Scientist: How does a small protein hold on to a site that combines a strand's polar backbone with the partly greasy surface of helices? Our target is an Asp23/Gls24 family envelope stress response protein from Bacillota, and its partner is an 89-residue minibinder.

Target sequence: MAEYKQYITQIQENGSVMISEDVVATIVAHALSEVEGVGSLGIKPGVSIADFANKKNWGKGLKILIAEDNTLTIECGIMVCYGYSVVDVAKDVQAAVTASVESITGTKVESVSVNVCGIVHK

Starting binder: SLEYYEEVAEYGEPLIIREAEVDGVKYSAVIYRDPDDPSKLWNIVRRVDKDGNVTLGGIPVYSADFLKFLIKNPEKDLKKLLEEVMAQQ

Predicted complex (target, then binder):
Amino acid sequence: MAEYKQYITQIQENGSVMISEDVVATIVAHALSEVEGVGSLGIKPGVSIADFANKKNWGKGLKILIAEDNTLTIECGIMVCYGYSVVDVAKDVQAAVTASVESITGTKVESVSVNVCGIVHK
Amino acid sequence: SLEYYEEVAEYGEPLIIREAEVDGVKYSAVIYRDPDDPSKLWNIVRRVDKDGNVTLGGIPVYSADFLKFLIKNPEKDLKKLLEEVMAQQ
């Protein structure tokens, strides 16, 4: 089983910065809202007692995994607006999420997995 | 360090923890979500001067720009901001 942290930890010359996964999830959600063709976050899994402790982001269609080496794995489920290429939207999401998270947090995004859960009509 | 954060944990899990030592003075800034209002954030600042004197300050966070500044700016620029927070107490 892989070990995951609750915080990105950046060590500096005379200090440190710790950033929670909830902050990362907020950055991701904002980045998603700016990609043309994204209709909504996708699957909203039911919250069980077993899911509560470590998977707060499942309720928003997001999963943020922070590895011990301080790299990020991000999984997001989305709905795509009718009339948009699913493949193109997914690629745009990967790019926007990677750019926003790396720019704001200064941490490496190892991967962004995009699950297209369906199509929405506007 | 850890004991300080545990004492304030009644506000919930910390969102951002920034620690810095500047000119021999130790600062920490911890951002918390209000336990009763999830749209409201608090910044709690602790300063330990060269003589070991501790000062605490706490204010609501009003902008996302402050959070980005807290994450990204160099330790030297952070001192001015945190002193301003302390002065409001």
């Amino acid at each position: 089983m892989a070990e995951y942290k609750q915080y990105i930890t950046q060590i500096q010359e005379n200090g440190s910065v710790m950033i929670s996964e909830d902050v990362v999830a907020t950055i991701v959600a904002h980045a998603l809202s700016e990609v043309e063709g994204v209709g909504s976050l996708g699957i909203k899994p039911g919250v069980s007692i077993a899911d509560f402790a470590n998977k707060k982001n499942w309720g928003k269609g997001l999963k943020i995994l922070i590895a011990e080496d301080n790299t990020l794995t991000i999984e997001c489920g989305i709905m795509v607006c009718y009339g948009y290429s699913v493949v193109d939207v997914a690629k745009d999401v990967q790019a926007a999420v990677t750019a926003s998270v790396e720019s704001i947090t200064g941490t490496k995004v190892e991967s962004v997995s995009v699950n297209v859960c369906g199509i929405v009509h506007k | 360090s850890l004991e300080y954060y545990e004492e304030v944990a009644e506000y919930g899990e910390p969102l951002i923890i920034r620690e810095a030592e500047v000119d021999g003075v130790k600062y920490s800034a911890v951002i918390y979500r209000d336990p009763d209002d999830p749209s409201k954030l608090w910044n709690i600042v602790r300063r330990v001067d060269k003589d070991g004197n501790v000062t605490l300050g706490g204010i609501p966070v009003y902008s996302a720009d402050f959070l980005k500044f807290l994450i990204k700016n160099p330790e030297k620029d952070l001192k001015k901001l945190l002193e301003e927070v302390m002065a409001q107490q």

Colleague: Every structure and binding outcome here is a computed prediction, with nothing measured. The binder's first strand pairs with a target strand, and its second and third helices also reach the target. Each round is compared with the baseline, the best design so far.

Scientist: We begin with E75S. In the binder's third helix, E75 rests against target N14 and hydrogen-bonds to its backbone. Is the change neutral for binding?

Colleague: No, it's predicted to be very detrimental. No reliable bound arrangement emerges, perhaps because serine is too short to reach that loop.

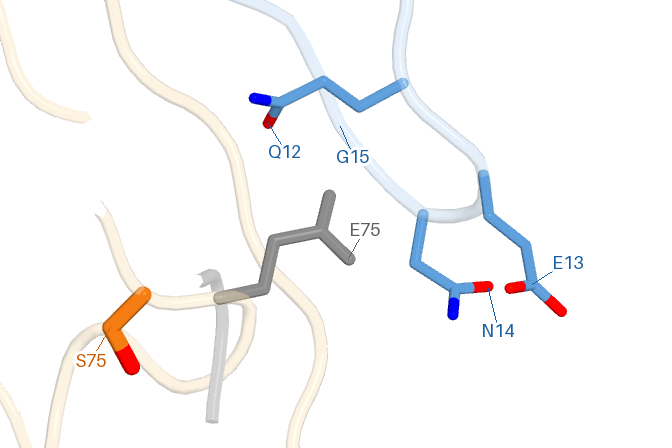
E75S overlaid on the baseline pose near target Q12, E13, N14 and G15, with the old side chain gray, the new orange and target residues blue. Each close-up shows one of several predicted models, with close polar atoms joined by dashes; the text goes by what most predictions agree on, which may be fewer bonds.

Scientist: I71, in the binder's second helix, leans on target I19. Is I71V a stronger or weaker binder than the baseline?

Colleague: Neither, it's predicted to be about on par. Valine only grazes target V17, and other contacts come and go. Binder L70 now meets target I19, which may compensate. I71 stays.

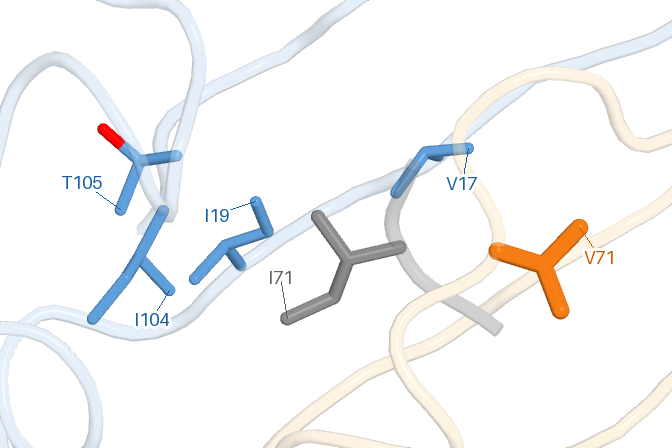
I71V beside target V17, I19, I104 and T105.

Scientist: A20, on the binder's first strand, brushes target N14 and G15. Does A20P reduce binding?

Colleague: Yes, predicted binding falls sharply, with no dependable placement. Proline lacks a backbone NH and restricts the chain's shape, so it probably distorts the pairing strand.

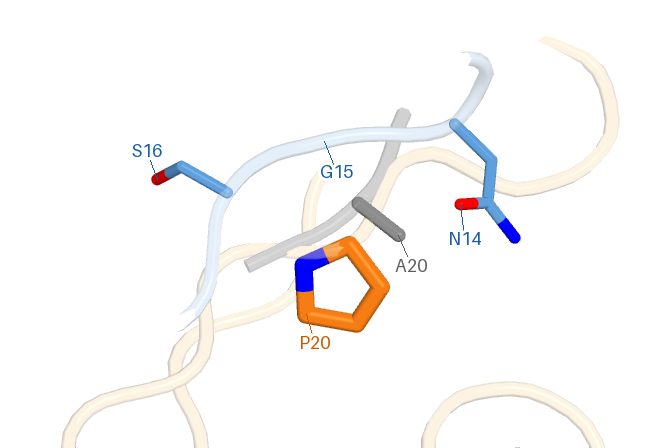
A20P near target N14, G15 and S16.

Scientist: A20H replaces that same lightly touching alanine. True or false: this variant and the baseline bind about equally?

Colleague: False; it's predicted to bind worse. Histidine lies against target N14, and binder L15 gains contact with target D22. Those contacts don't explain the loss, though the spot may prefer something small.

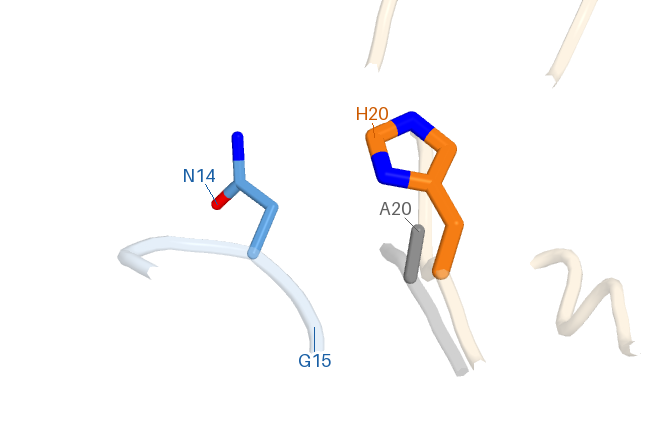
A20H beside target N14 and G15.

Scientist: On the same binder strand, I16 sits against target V23. Does I16A reduce affinity?

Colleague: Yes, it reduces the predicted affinity. Alanine only skims target M18 and V23, probably leaving that greasy surface less covered.

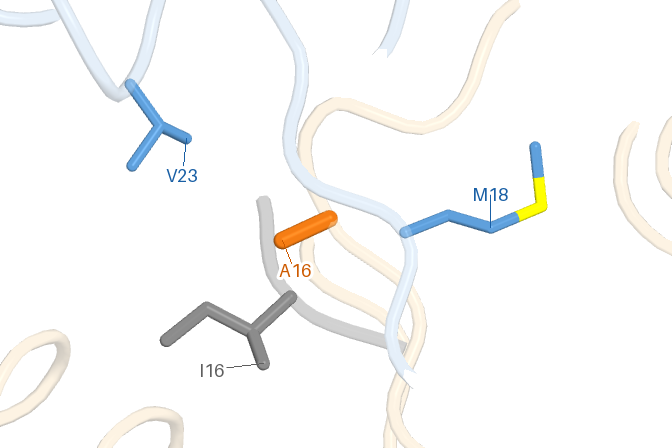
I16A with target M18 and V23.

Scientist: Binder E19 hydrogen-bonds to target S16 through both backbone and side chain. Is E19A neutral?

Colleague: No, it's computed to be highly detrimental, and the binder's position becomes uncertain. The carboxylate may help keep the strands aligned.

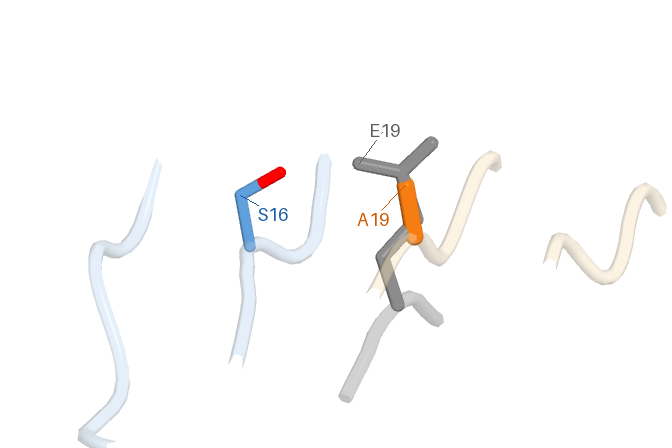
E19A opposite target S16.

Scientist: A64, in the binder's second helix, has no lasting target contact. Is A64F stronger or weaker than the baseline?

Colleague: Much stronger, in the prediction. The ring nestles among target T26, I27, H30, I49 and I104, and binder K68 now reaches I104 too. Phenylalanine likely fills a mostly hydrophobic pocket that alanine leaves empty. A64F joins the baseline.

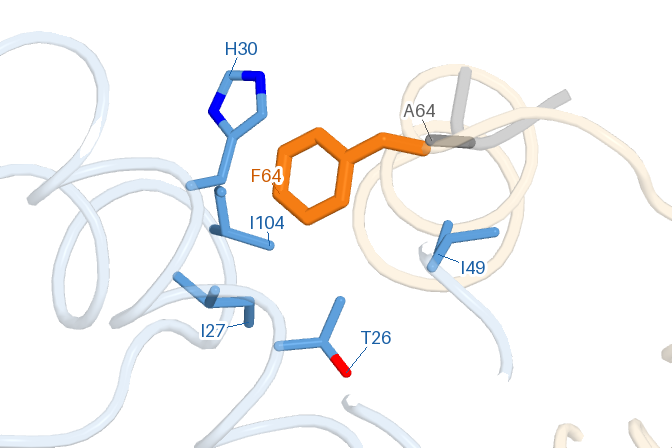
A64F among target T26, I27, H30, I49 and I104, with the old binder overlaid on the new pose.

Scientist: Does K68V, replacing that lysine against target I104, reduce binding?

Colleague: No, predicted binding holds. Valine also touches target I104, suggesting that it can stand in for lysine's hydrocarbon stem. Contacts shift elsewhere without net benefit, so K68 stays.

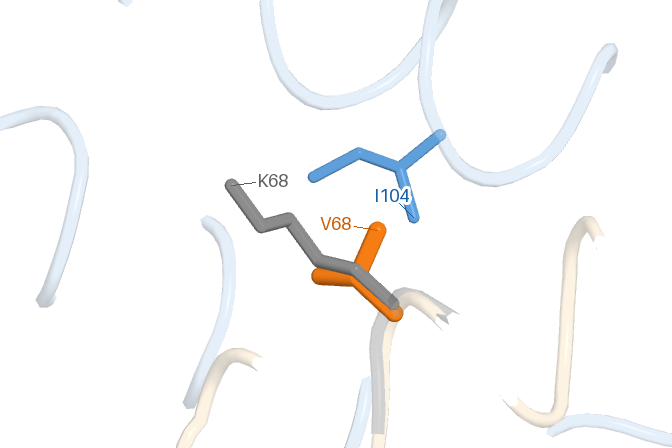
K68V beside target I104.

Scientist: F64R replaces the ring lying among the target's helices. True or false: it binds about as well as the baseline?

Colleague: False; it's expected to bind far worse. No convincing complex appears, plausibly because burying a charge among nonpolar side chains is costly.

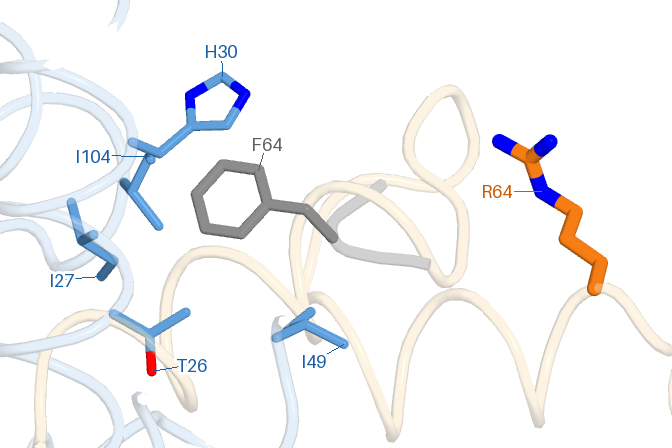
F64R overlaid on the baseline pose near target T26, I27, H30, I49 and I104.

Scientist: Does F64I, swapping the same ring for isoleucine, reduce affinity?

Colleague: Yes, modelled affinity drops steeply. Isoleucine hardly reaches target T26 and H30, and a new salt bridge from binder E13 to target K5 doesn't make up for it. The pocket seems to need the ring's size and shape as well as its greasiness.

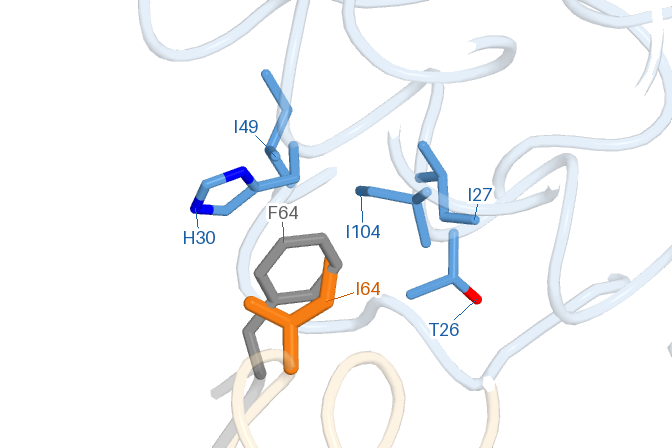
F64I with target T26, I27, H30, I49 and I104.

Scientist: Binder I71 now touches target I19 and I104. Is I71V neutral on this baseline?

Colleague: No, here it's predicted to be detrimental. Valine keeps both partners, so the contacts offer no clear cause. The missing methyl group, tolerated earlier, may matter more once F64 seats this helix.

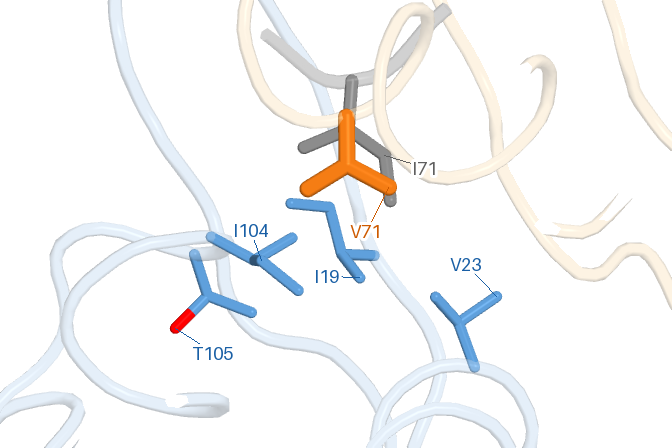
I71V near target I19, V23, I104 and T105.

Scientist: R18, on the binder's first strand, hydrogen-bonds to target Q12 and lies over target V17. Is R18M stronger or weaker?

Colleague: Far weaker, as modelled. Methionine keeps the V17 contact but loses the hydrogen bond. The binder shifts, and its F64 and K72 leave target I104, so arginine's polar tip may help position the whole interface.

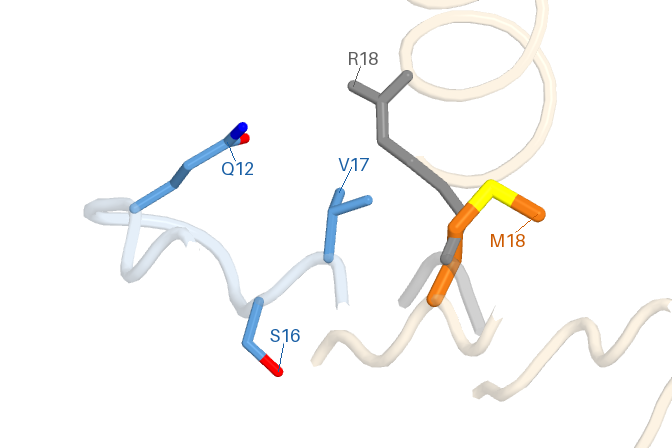
R18M with target Q12, S16 and V17.

Scientist: Binder E19 still bonds to target S16 by backbone and side chain. Does E19A reduce binding with F64 present?

Colleague: Yes, it reduces predicted binding. The backbone pairing survives, but the side-chain bond goes, and binder L2 leaves target Y7 and M18. The penalty is milder than before, possibly because F64 provides another anchor.

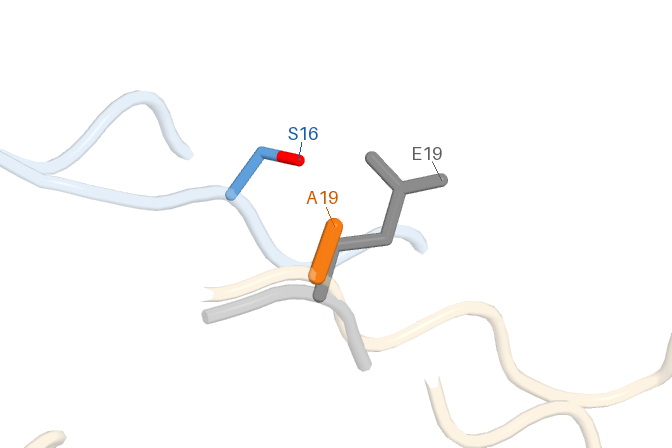
E19A beside target S16.

Scientist: Binder E75 now hydrogen-bonds to the backbone of target N14 and G15. True or false: E75R and the baseline bind about equally?

Colleague: False; predicted binding is far worse. Arginine finds no stable partner, while binder R18 loses target Q12 and binder I71 loses target I19. Together with the serine result, this suggests that the loop needs a hydrogen-bond acceptor with glutamate's reach.

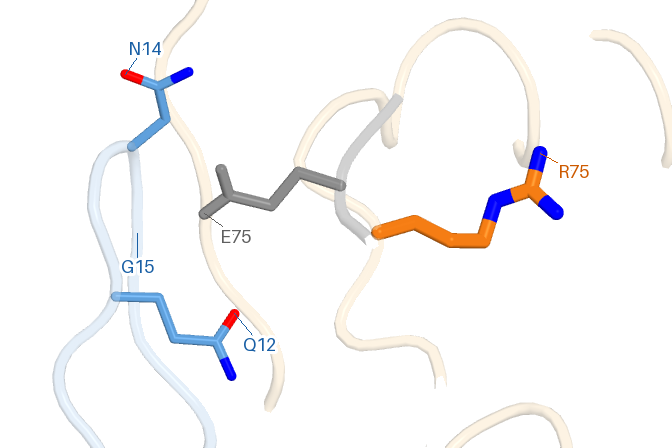
E75R near target Q12, N14 and G15.

Scientist: N73, in a binder loop, makes no persistent target contact. Does N73L reduce affinity?

Colleague: No, it raises the predicted affinity. Leucine has no persistent contact either, though binder L41 now meets target I49. Any effect is presumably indirect, perhaps through the loop's shape. N73L is carried forward.

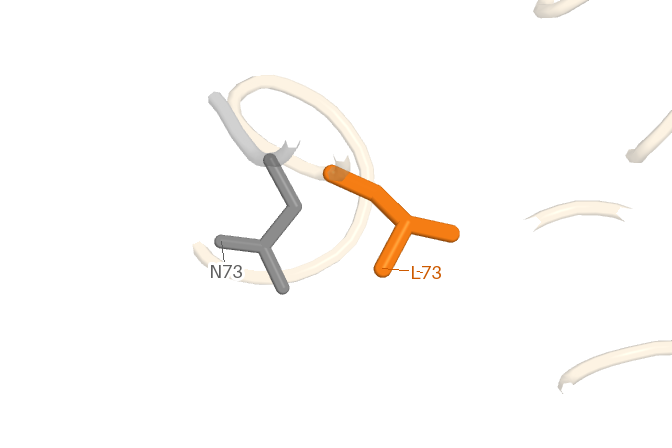
N73L on the binder.

Scientist: L82, in the binder's third helix, also lacks a regular target partner. Is L82F neutral?

Colleague: No, it's predicted to be strongly detrimental. Phenylalanine doesn't engage the target, yet the binder sits differently. The larger ring might disturb the binder's own packing.

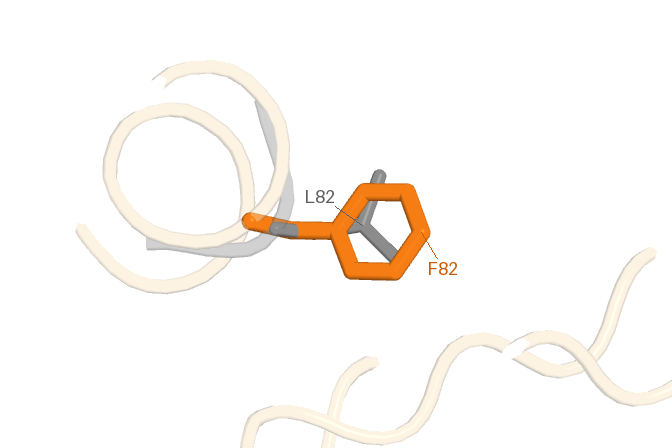
L82F, with the old binder overlaid on the new pose.

Scientist: L15, on the binder's first strand, bonds through its backbone to target S20 and touches target D22. Is L15M stronger or weaker?

Colleague: Much weaker, by prediction. Methionine keeps those contacts and adds target V23, but binder E19 loses its side-chain bond to target S16, and binder R33 its bonds to the backbone of target A50 and A53. The longer side chain may nudge these polar groups out of alignment.

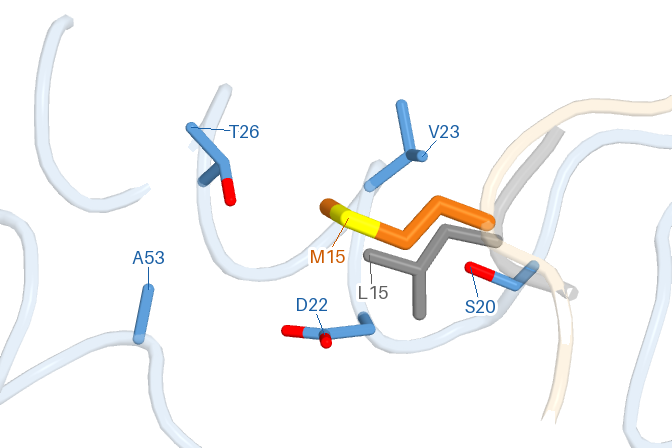
L15M with target S20, D22, V23, T26 and A53.

Scientist: Binder K68 still rests on target I104. Does K68V reduce binding with L73 present?

Colleague: No, computed binding holds. Valine keeps that contact, again suggesting that the charge matters little here. The baseline retains lysine.

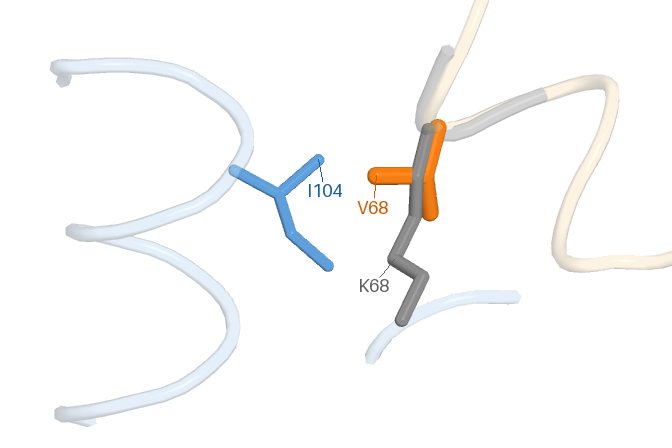
K68V next to target I104.

Scientist: Which design ranks highest overall?

Colleague: A64F+N73L, which is predicted to bind far better than the start, with a confidently modelled interface.

Its sequence: SLEYYEEVAEYGEPLIIREAEVDGVKYSAVIYRDPDDPSKLWNIVRRVDKDGNVTLGGIPVYSFDFLKFLIKLPEKDLKKLLEEVMAQQ

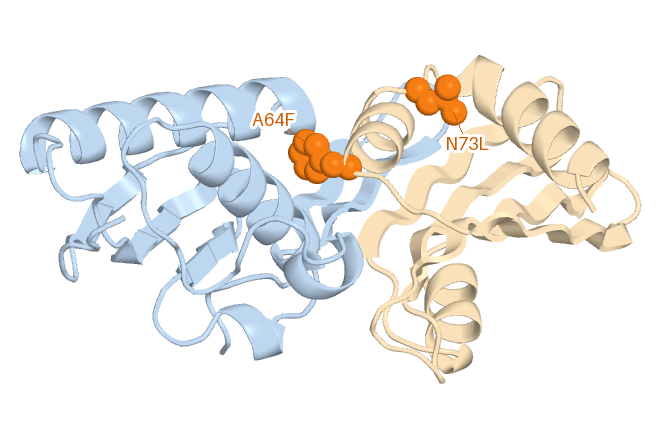
The whole complex, with the target pale blue, the binder pale orange and the A64F+N73L side chains as orange spheres.

Scientist: So what does this target want from a binder?

Colleague: The predictions favor a paired strand alongside a hydrophobic anchor. Binder L15, I17, E19 and E21 bond backbone to backbone with target S20, M18, S16 and N14. Along that strand, leucine is preferred to methionine at 15, a sizeable nonpolar side chain suits 16, and alanine suits 20. Binder R18, E19 and E75 supply long polar side chains for target Q12, S16 and the backbone around N14.

The anchor is phenylalanine at binder position 64, set among the target's helices and supported by isoleucine at 71. Leucine at 73 helps, apparently indirectly, while 68 accepts lysine or valine. The predictions argue against proline at 20, a charged or smaller residue at 64, loss of those polar side-chain bonds, and phenylalanine at 82, even though that position makes no steady contact with the target.